# A minibinder for the tRNA-binding domain of phenylalanine–tRNA ligase

The target was the tRNA-binding domain of the phenylalanine–tRNA ligase beta subunit from *Prochlorococcus marinus*.

Target sequence: SKNVNGVVLGKVLSVLKHDGSDKLSICQVDIGTSKNLQIICGARNIKPNVYVYVATVGAKLNAVDLTIKRSEIRGVMSEGMICSLQELGLEDSSEGIEIIDEDLALKHELGTPVS

Starting binder, 74 residues: MSKEELEKIIFDEGYLDLKILKDIEKANLSPKEKVEILEKVVEKGHFNQLSEKDREFYYKLRKKEKEKYKKEQQ

Predicted starting complex, target first:
């Protein structure tokens, strides 16, 4: 059974500033497929070369009653969401996106579904 | 702020942040109207603009306004 559907292991490859906001990042994220995802992220703790939980388009985050949609924010497309533990239903609150310990992340292939 | 002003800023101009969420909370709008805006934020994908702390505010606001709406239906 799943508290989440459509959430996978990913790696943030790059983080660039969104021109329309000091607080937004345009992230290129590898989820183990032939093309990387572009994801706009407002988290203060986002940085390149970290492993994260990625909710792809169509993902359902039942803990927070969310279904993830493709979006366009002032001309820039976003193809998912980088999640916190709160959004995965593992904590009641969180201080940022969950950055997965590298040793743990490397035990799995990118794109592995989160259970 | 009026509903029309909020919707223009969020959906036509494409901005969402904590200040705008607080403007929704304080607006002279019914709980039903506030819920409609908050659900449209997710539907149109503007939710990604929020930091994690601001997402917590969003979740709490949506829950609060849904509860108010349910009480009005009794």
């Amino acid at each position: 059974s799943k508290n989440v559907n459509g959430v996978v292991l990913g790696k943030v490859l790059s983080v660039l500033k969104h021109d329309g906001s000091d607080k937004l990042s345009i992230c290129q994220v590898d989820i183990g497929t032939s093309k990387n995802l572009q994801i706009i992220c407002g988290a203060r703790n986002i940085k390149p070369n970290v492993y994260v939980y990625v909710a792809t388009v169509g993902a359902k985050l039942n803990a927070v009653d969310l279904t993830i949609k493709r979006s366009e924010i002032r001309g820039v497309m976003s193809e998912g969401m980088i999640c916190s533990l709160q959004e995965l239903g593992l904590e009641d609150s969180s201080e940022g996106i969950e950055i997965i310990d590298e040793d743990l992340a490397l035990k799995h292939e990118l794109g592995t579904p989160v259970s | 702020m009026s509903k029309e002003e909020l919707e223009k800023i969020i959906f036509d101009e494409g901005y969402l942040d904590l200040k705008i969420l607080k403007d929704i909370e304080k607006a002279n709008l019914s709980p039903k109207e506030k819920v409609e805006i908050l659900e449209k934020v997710v539907e149109k994908g503007h939710f990604n603009q929020l930091s994690e702390k601001d997402r917590e505010f969003y979740y709490k606001l949506r829950k609060k306004e849904k509860e108010k709406y349910k009480k009005e239906q009794q």

The site on the target consisted mostly of strands and loops, mixing nonpolar residues (Ile40, Leu66, Ile73, Met81) with charged ones (Asp65, Arg74, Glu87). The binder met it chiefly through helix 4 and the preceding loop. All structures here were computed, and every statement about binding is a prediction drawn from them rather than a measurement. Each mutant was compared with the reference, the best design up to that point.

## Arginine 55 to tyrosine

With arginine 55 changed to tyrosine, the binder's predicted grip was far looser. Arg55, on helix 4, had rested against target Met81 and formed a salt bridge with target Glu87. The mutant could not be placed reliably, perhaps because a neutral ring cannot preserve that charge pair.

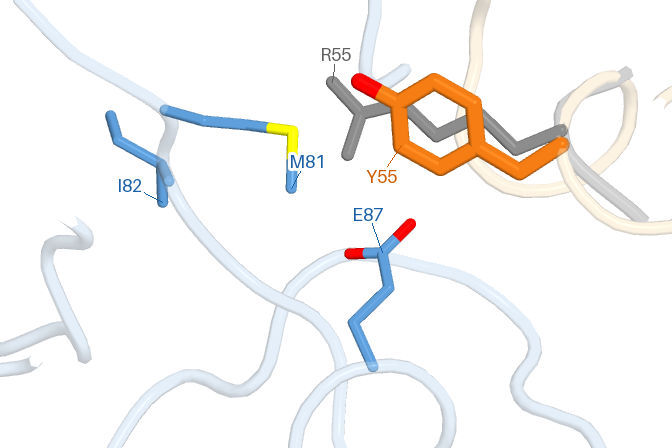
Arginine 55 (gray) to tyrosine (orange), overlaid on the reference pose, with target Met81, Ile82 and Glu87 (blue). Only one of the repeated predictions is pictured each time, with dashes for its possible hydrogen bonds; the discussion ignores those that don't recur across predictions.

## Leucine 50 to tyrosine

Changing leucine 50 to tyrosine was predicted to be detrimental to binding. Both side chains only grazed target Gly42 from this loop position, but binder Gly14, Tyr15 and Gln49 lost their contacts with target Arg74. The larger ring may have disturbed the surrounding loops.

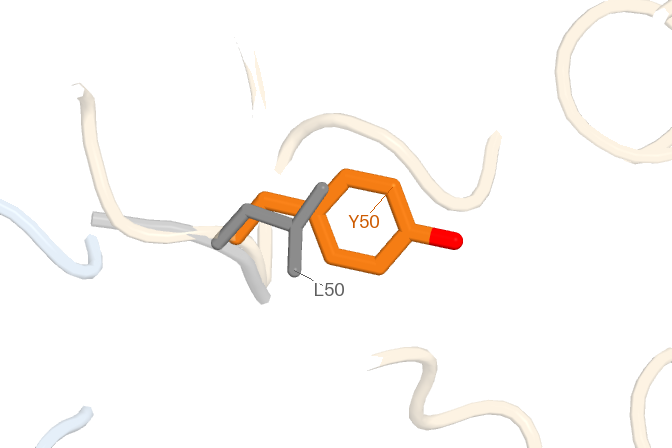
Leucine 50 to tyrosine, with no target residue near enough to draw.

## Arginine 55 to leucine

The change of arginine 55 to leucine severely compromised predicted affinity. No dependable bound arrangement emerged. Leucine might suit target Met81, but it has no charge to offer target Glu87, suggesting that nonpolar packing was insufficient here.

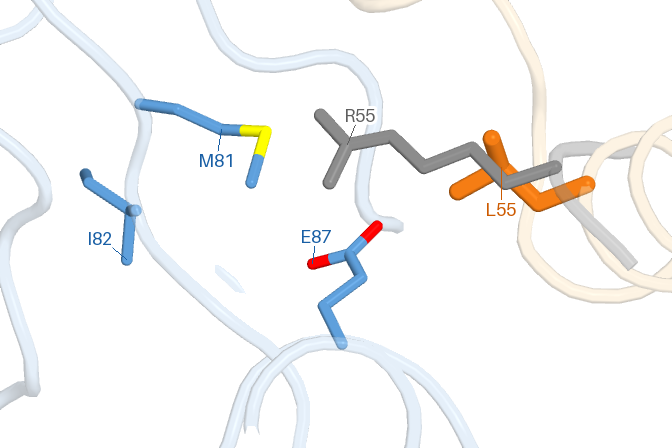
Arginine 55 to leucine, beside target Met81, Ile82 and Glu87.

## Arginine 62 to histidine

Modelled with the target, the arginine 62 to histidine mutant appeared a far weaker binder. Arg62, on helix 4, had hydrogen-bonded to the backbone of target Val64 and Asp65. The mutant's placement was uncertain, and histidine was probably too short to make those bonds.

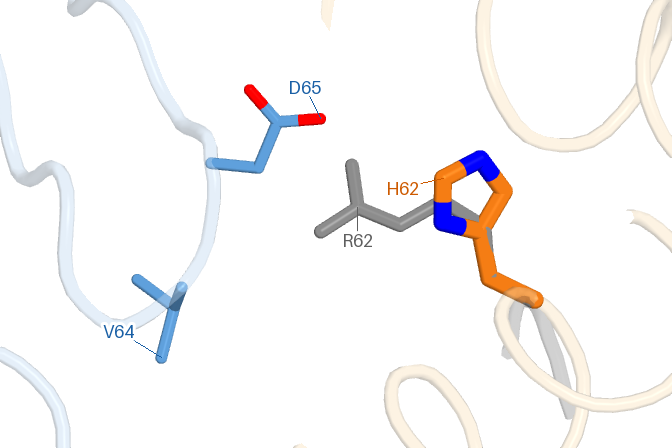
Arginine 62 to histidine, beside target Val64 and Asp65.

## Leucine 50 to glutamate

With leucine 50 changed to glutamate, the design was expected to bind much less strongly. It yielded no trustworthy complex, which leucine's marginal contact with target Gly42 did not explain. Together with the tyrosine result, this suggested that Leu50 supported the binder's own loop.

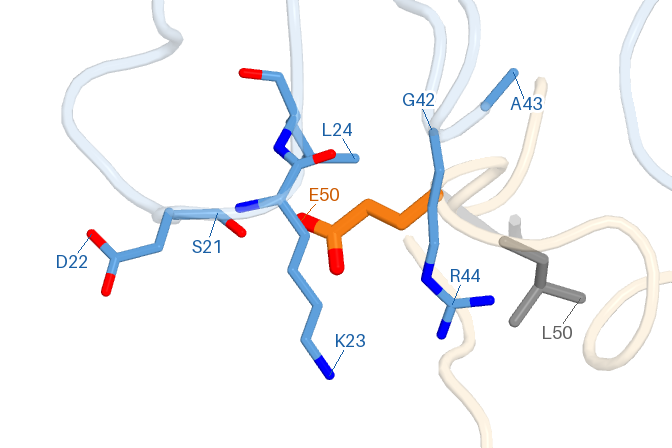
Leucine 50 to glutamate, overlaid on the reference pose, near target Asp22, Leu24, Gly42 and Arg44.

## Arginine 55 to histidine

The arginine 55 to histidine mutant had a looser computed grip. His55 hydrogen-bonded to target Glu87 but lacked the salt bridge and the packing against target Met81. Binder Asn48 and Glu56 also lost hydrogen bonds to the target backbone at Gly42 and Ser94, respectively. A short, mostly neutral ring seemed only a partial substitute for a cation.

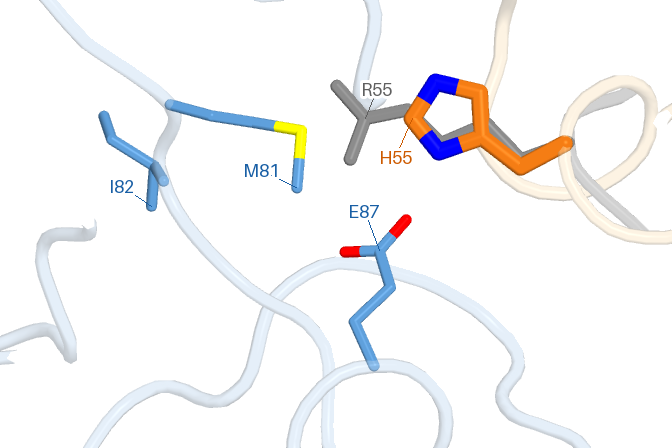
Arginine 55 to histidine, beside target Met81, Ile82 and Glu87.

## Asparagine 48 to valine

Changing asparagine 48 to valine was predicted to benefit binding, and this mutant became the reference. In the binder's loop, Asn48 had hydrogen-bonded to target Ser78 and the backbone of target Ile40 and Gly80. Valine instead packed against target Ile40 and Met81. Polar groups must shed water to be buried, so a small nonpolar residue may have filled this spot at less cost.

Elsewhere, binder Gly45, His46 and Arg55 gained contacts with target Ser71, Ile73 and Ile82, respectively, while binder Glu56 stopped packing against target Ser93.

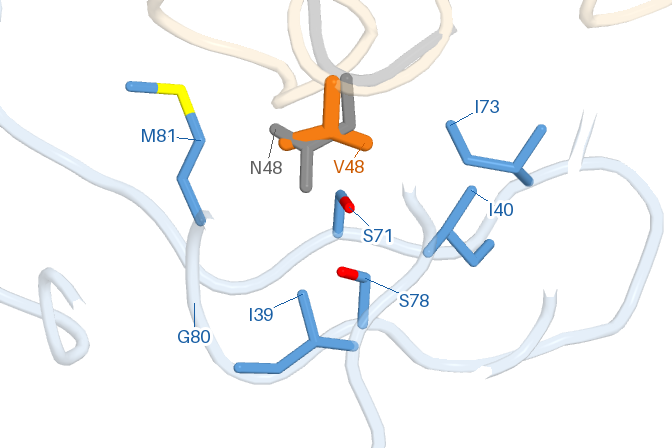
Asparagine 48 to valine, among target Ile40, Ser78, Gly80 and Met81.

## Arginine 55 to phenylalanine

The change of arginine 55 to phenylalanine sharply reduced computed affinity. Arginine had contacted target Met81, Ile82 and Glu87, whereas the mutant found no convincing position. As with tyrosine and leucine, the missing charge was a likely cause.

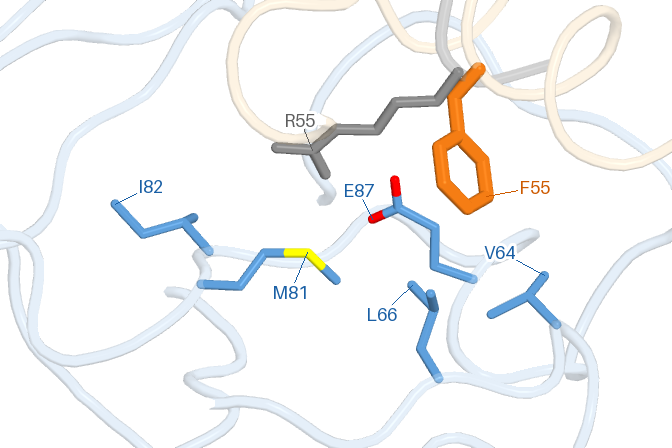
Arginine 55 to phenylalanine, near target Leu66, Met81, Ile82 and Glu87.

## Tyrosine 59 to lysine

In the model, the tyrosine 59 to lysine mutant seemed a much weaker binder. Tyr59, on helix 4, had lain against target Val64, Leu66 and Glu87 and hydrogen-bonded to the last. Although lysine could in principle pair with that glutamate, no reliable complex resulted, suggesting that the ring's broad surface mattered.

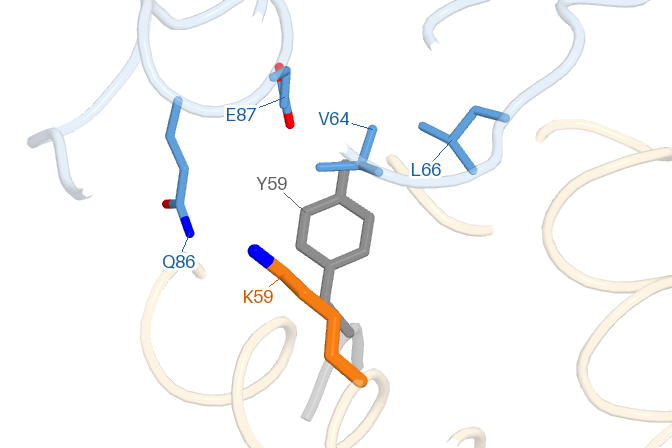
Tyrosine 59 to lysine, near target Val64, Leu66, Gln86 and Glu87.

## Valine 42 to tryptophan

With valine 42 changed to tryptophan, the design was expected to bind about as strongly, and the reference stood. On helix 3, tryptophan kept valine's contact with target Leu66, reached target Lys69 and hydrogen-bonded to the backbone of target Thr67. Other binder residues gained contacts with target Ile68 and Gly96 but lost hydrogen bonds to target Ser71 and Val64. Gains and losses may have cancelled.

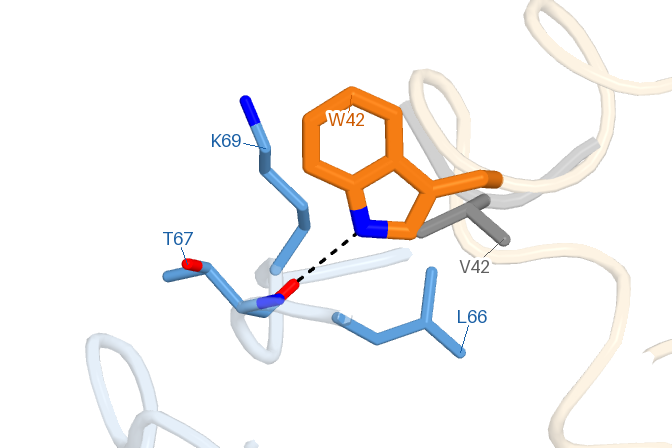
Valine 42 to tryptophan, beside target Leu66, Thr67 and Lys69.

## Arginine 55 to lysine

The arginine 55 to lysine mutant had a tighter predicted grip and became the reference. Lysine kept the salt bridge to target Glu87 while giving up target Met81 and Ile82. Binder Phe47 gained packing against target Ile68, and binder Arg62 a salt bridge with target Asp65, although binder Gly45 and His46 lost their contacts. Across the residues tried at position 55, a positive charge on a flexible chain seemed the essential feature.

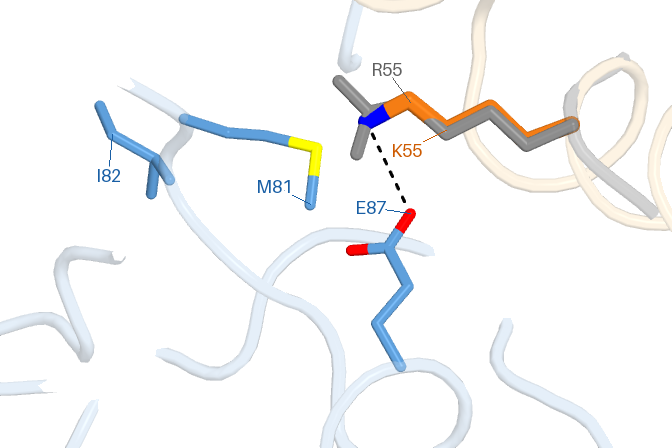
Arginine 55 to lysine, beside target Met81, Ile82 and Glu87.

## Glutamate 52 to proline

Changing glutamate 52 to proline was predicted to favor binding and was carried forward. Glu52 had hydrogen-bonded to target Ser84 and packed along the target loop from Ser94 to Gly96, but sat near the like charge of target Glu87. Proline, nestled against target Ala43 and Gly96, probably relieved that repulsion and may have stiffened the start of helix 4.

Binder Lys53 also engaged target Ser93 and Glu95, and binder His46 regained target Ile73. Binder Val42 lost target Leu66, and binder Val48 its backbone hydrogen bond to target Gly42.

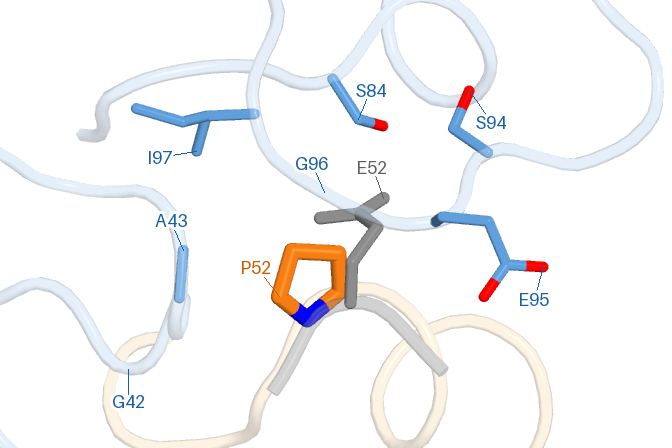
Glutamate 52 to proline, near target Ala43, Ser84, Glu95 and Gly96.

## Phenylalanine 47 to valine

The change of phenylalanine 47 to valine boosted predicted affinity, giving a new reference. From the binder's loop, the ring had pressed against target Leu66, Ile68 and Met81, while valine only brushed Leu66 and Met81. However, binder Val42 and Gly45 recovered their contacts with target Leu66 and Ser71. Removing bulk may have let these neighbors settle.

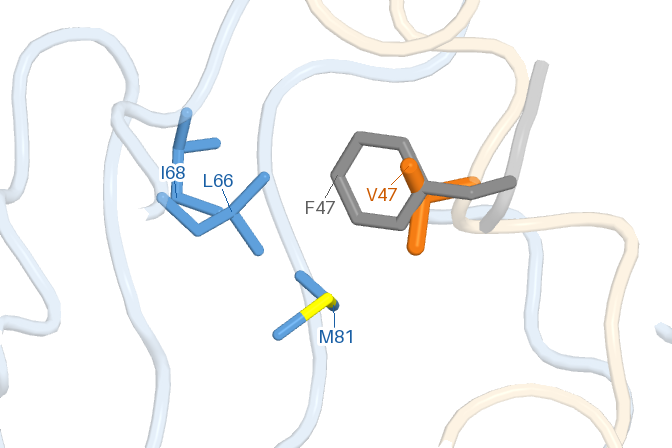
Phenylalanine 47 to valine, beside target Leu66, Ile68 and Met81.

## Proline 52 to leucine

Modelled in the complex, the proline 52 to leucine mutant appeared a weaker binder. Leucine left target Ala43 and spread over target Ser84 and Ser94 to Gly96. Binder Val47 and Val48 gained contacts, but binder Glu56 lost its hold on target Ser93 and Ser94. Since leucine is also uncharged, proline's compactness or rigidity probably contributed to its advantage.

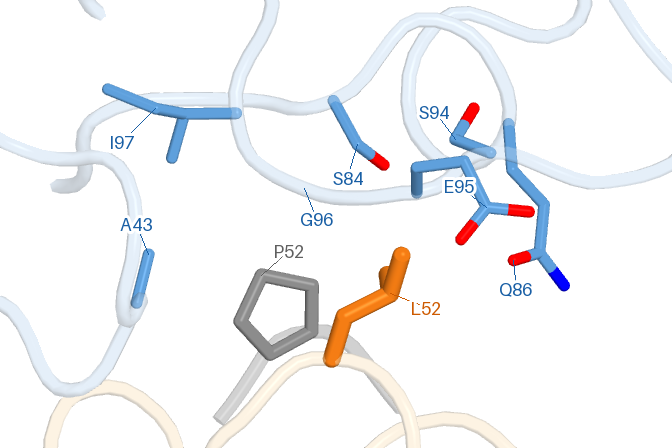
Proline 52 to leucine, near target Ala43, Ser84, Ser94 and Gly96.

## Valine 48 to tyrosine

With valine 48 changed to tyrosine, the design was expected to bind less strongly. On the target, tyrosine kept Met81, exchanged Ile40 for Ile68 and Ser71, and hydrogen-bonded to the backbone of Lys69. Binder Gly45 and His46 lost their contacts, suggesting that the ring displaced the loop.

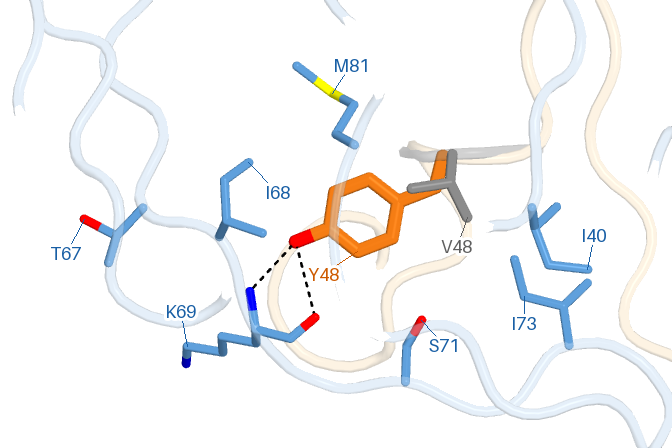
Valine 48 to tyrosine, among target Ile40, Ile68, Lys69, Ser71 and Met81.

## Lysine 44 to tyrosine

The lysine 44 to tyrosine mutant had a far looser computed grip. Lys44, on helix 3, had only skimmed target Arg70 and Ser71. Tyr44 packed against target Leu24, Ile40 and Ile73 and hydrogen-bonded to target Gly42 and Ser71, but the binder sat differently on the target. These contacts apparently came at the expense of the previous arrangement.

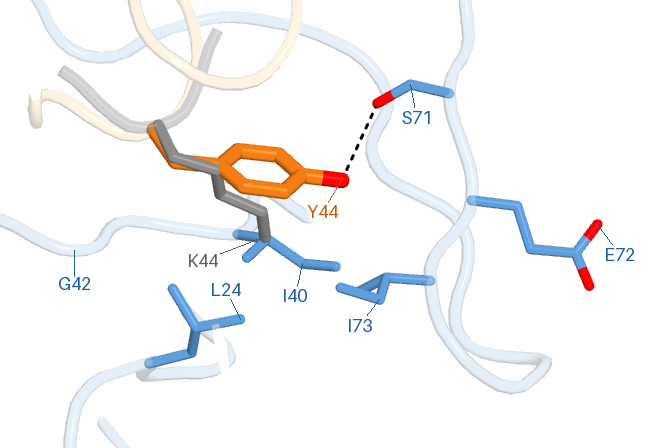
Lysine 44 to tyrosine, with the reference overlaid on the mutant's pose, near target Leu24, Ile40, Ser71 and Ile73.

## Valine 42 to phenylalanine

Changing valine 42 to phenylalanine was predicted to be highly detrimental to binding. The ring kept target Leu66 and added target Thr67, while binder Gly45 lost its hydrogen bond to target Ser71. The larger tryptophan had cost the same bond harmlessly in an earlier reference, so the contacts did not explain so large a drop.

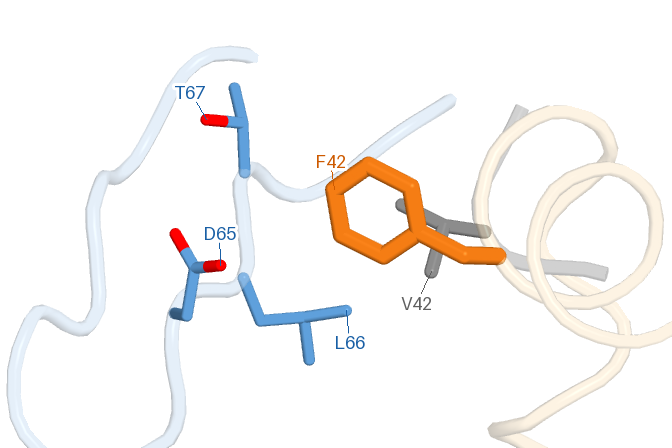
Valine 42 to phenylalanine, beside target Asp65, Leu66 and Thr67.

## What the target wants from a binder

The best design combined asparagine 48 to valine, arginine 55 to lysine, glutamate 52 to proline and phenylalanine 47 to valine. Its interface was modelled with confidence, and its predicted binding was far better than that of the starting binder.

Final sequence: MSKEELEKIIFDEGYLDLKILKDIEKANLSPKEKVEILEKVVEKGHVVQLSPKDKEFYYKLRKKEKEKYKKEQQ

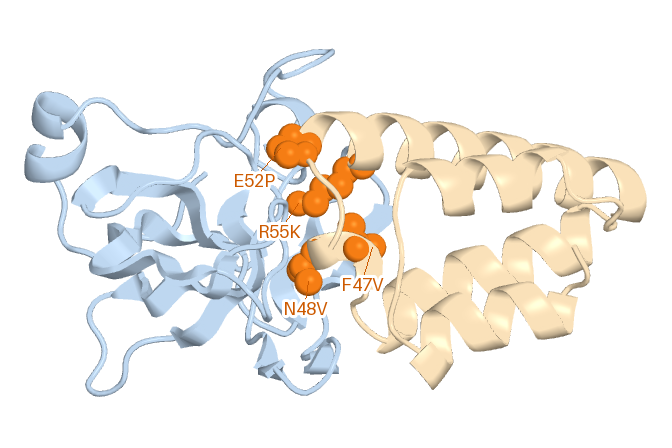
The final complex, with the target pale blue, the binder pale orange and the changed side chains as orange spheres.

On binder helix 4, the predictions favored a flexible cation at 55, preferably lysine, facing target Glu87. They also favored tyrosine at 59 over target Val64 and Leu66, arginine at 62 reaching target Asp65, and a compact, uncharged proline at 52. In the binder's loop, they preferred small nonpolar valines at 47 and 48, the latter against target Ile40 and Met81, with leucine retained at 50. Binder Gly14, Tyr15 and Gln49 contacted target Arg74, and binder Lys53, Glu56 and Lys66 added polar contacts, but these positions went untested.

The predictions argued against removing the charge at binder position 55, shortening 62, putting lysine at 59 or placing an acid at 50 or 52. Aromatic rings fared poorly at 44, 47, 48 and 50 and were at best neutral at 42, even where they touched more of the target.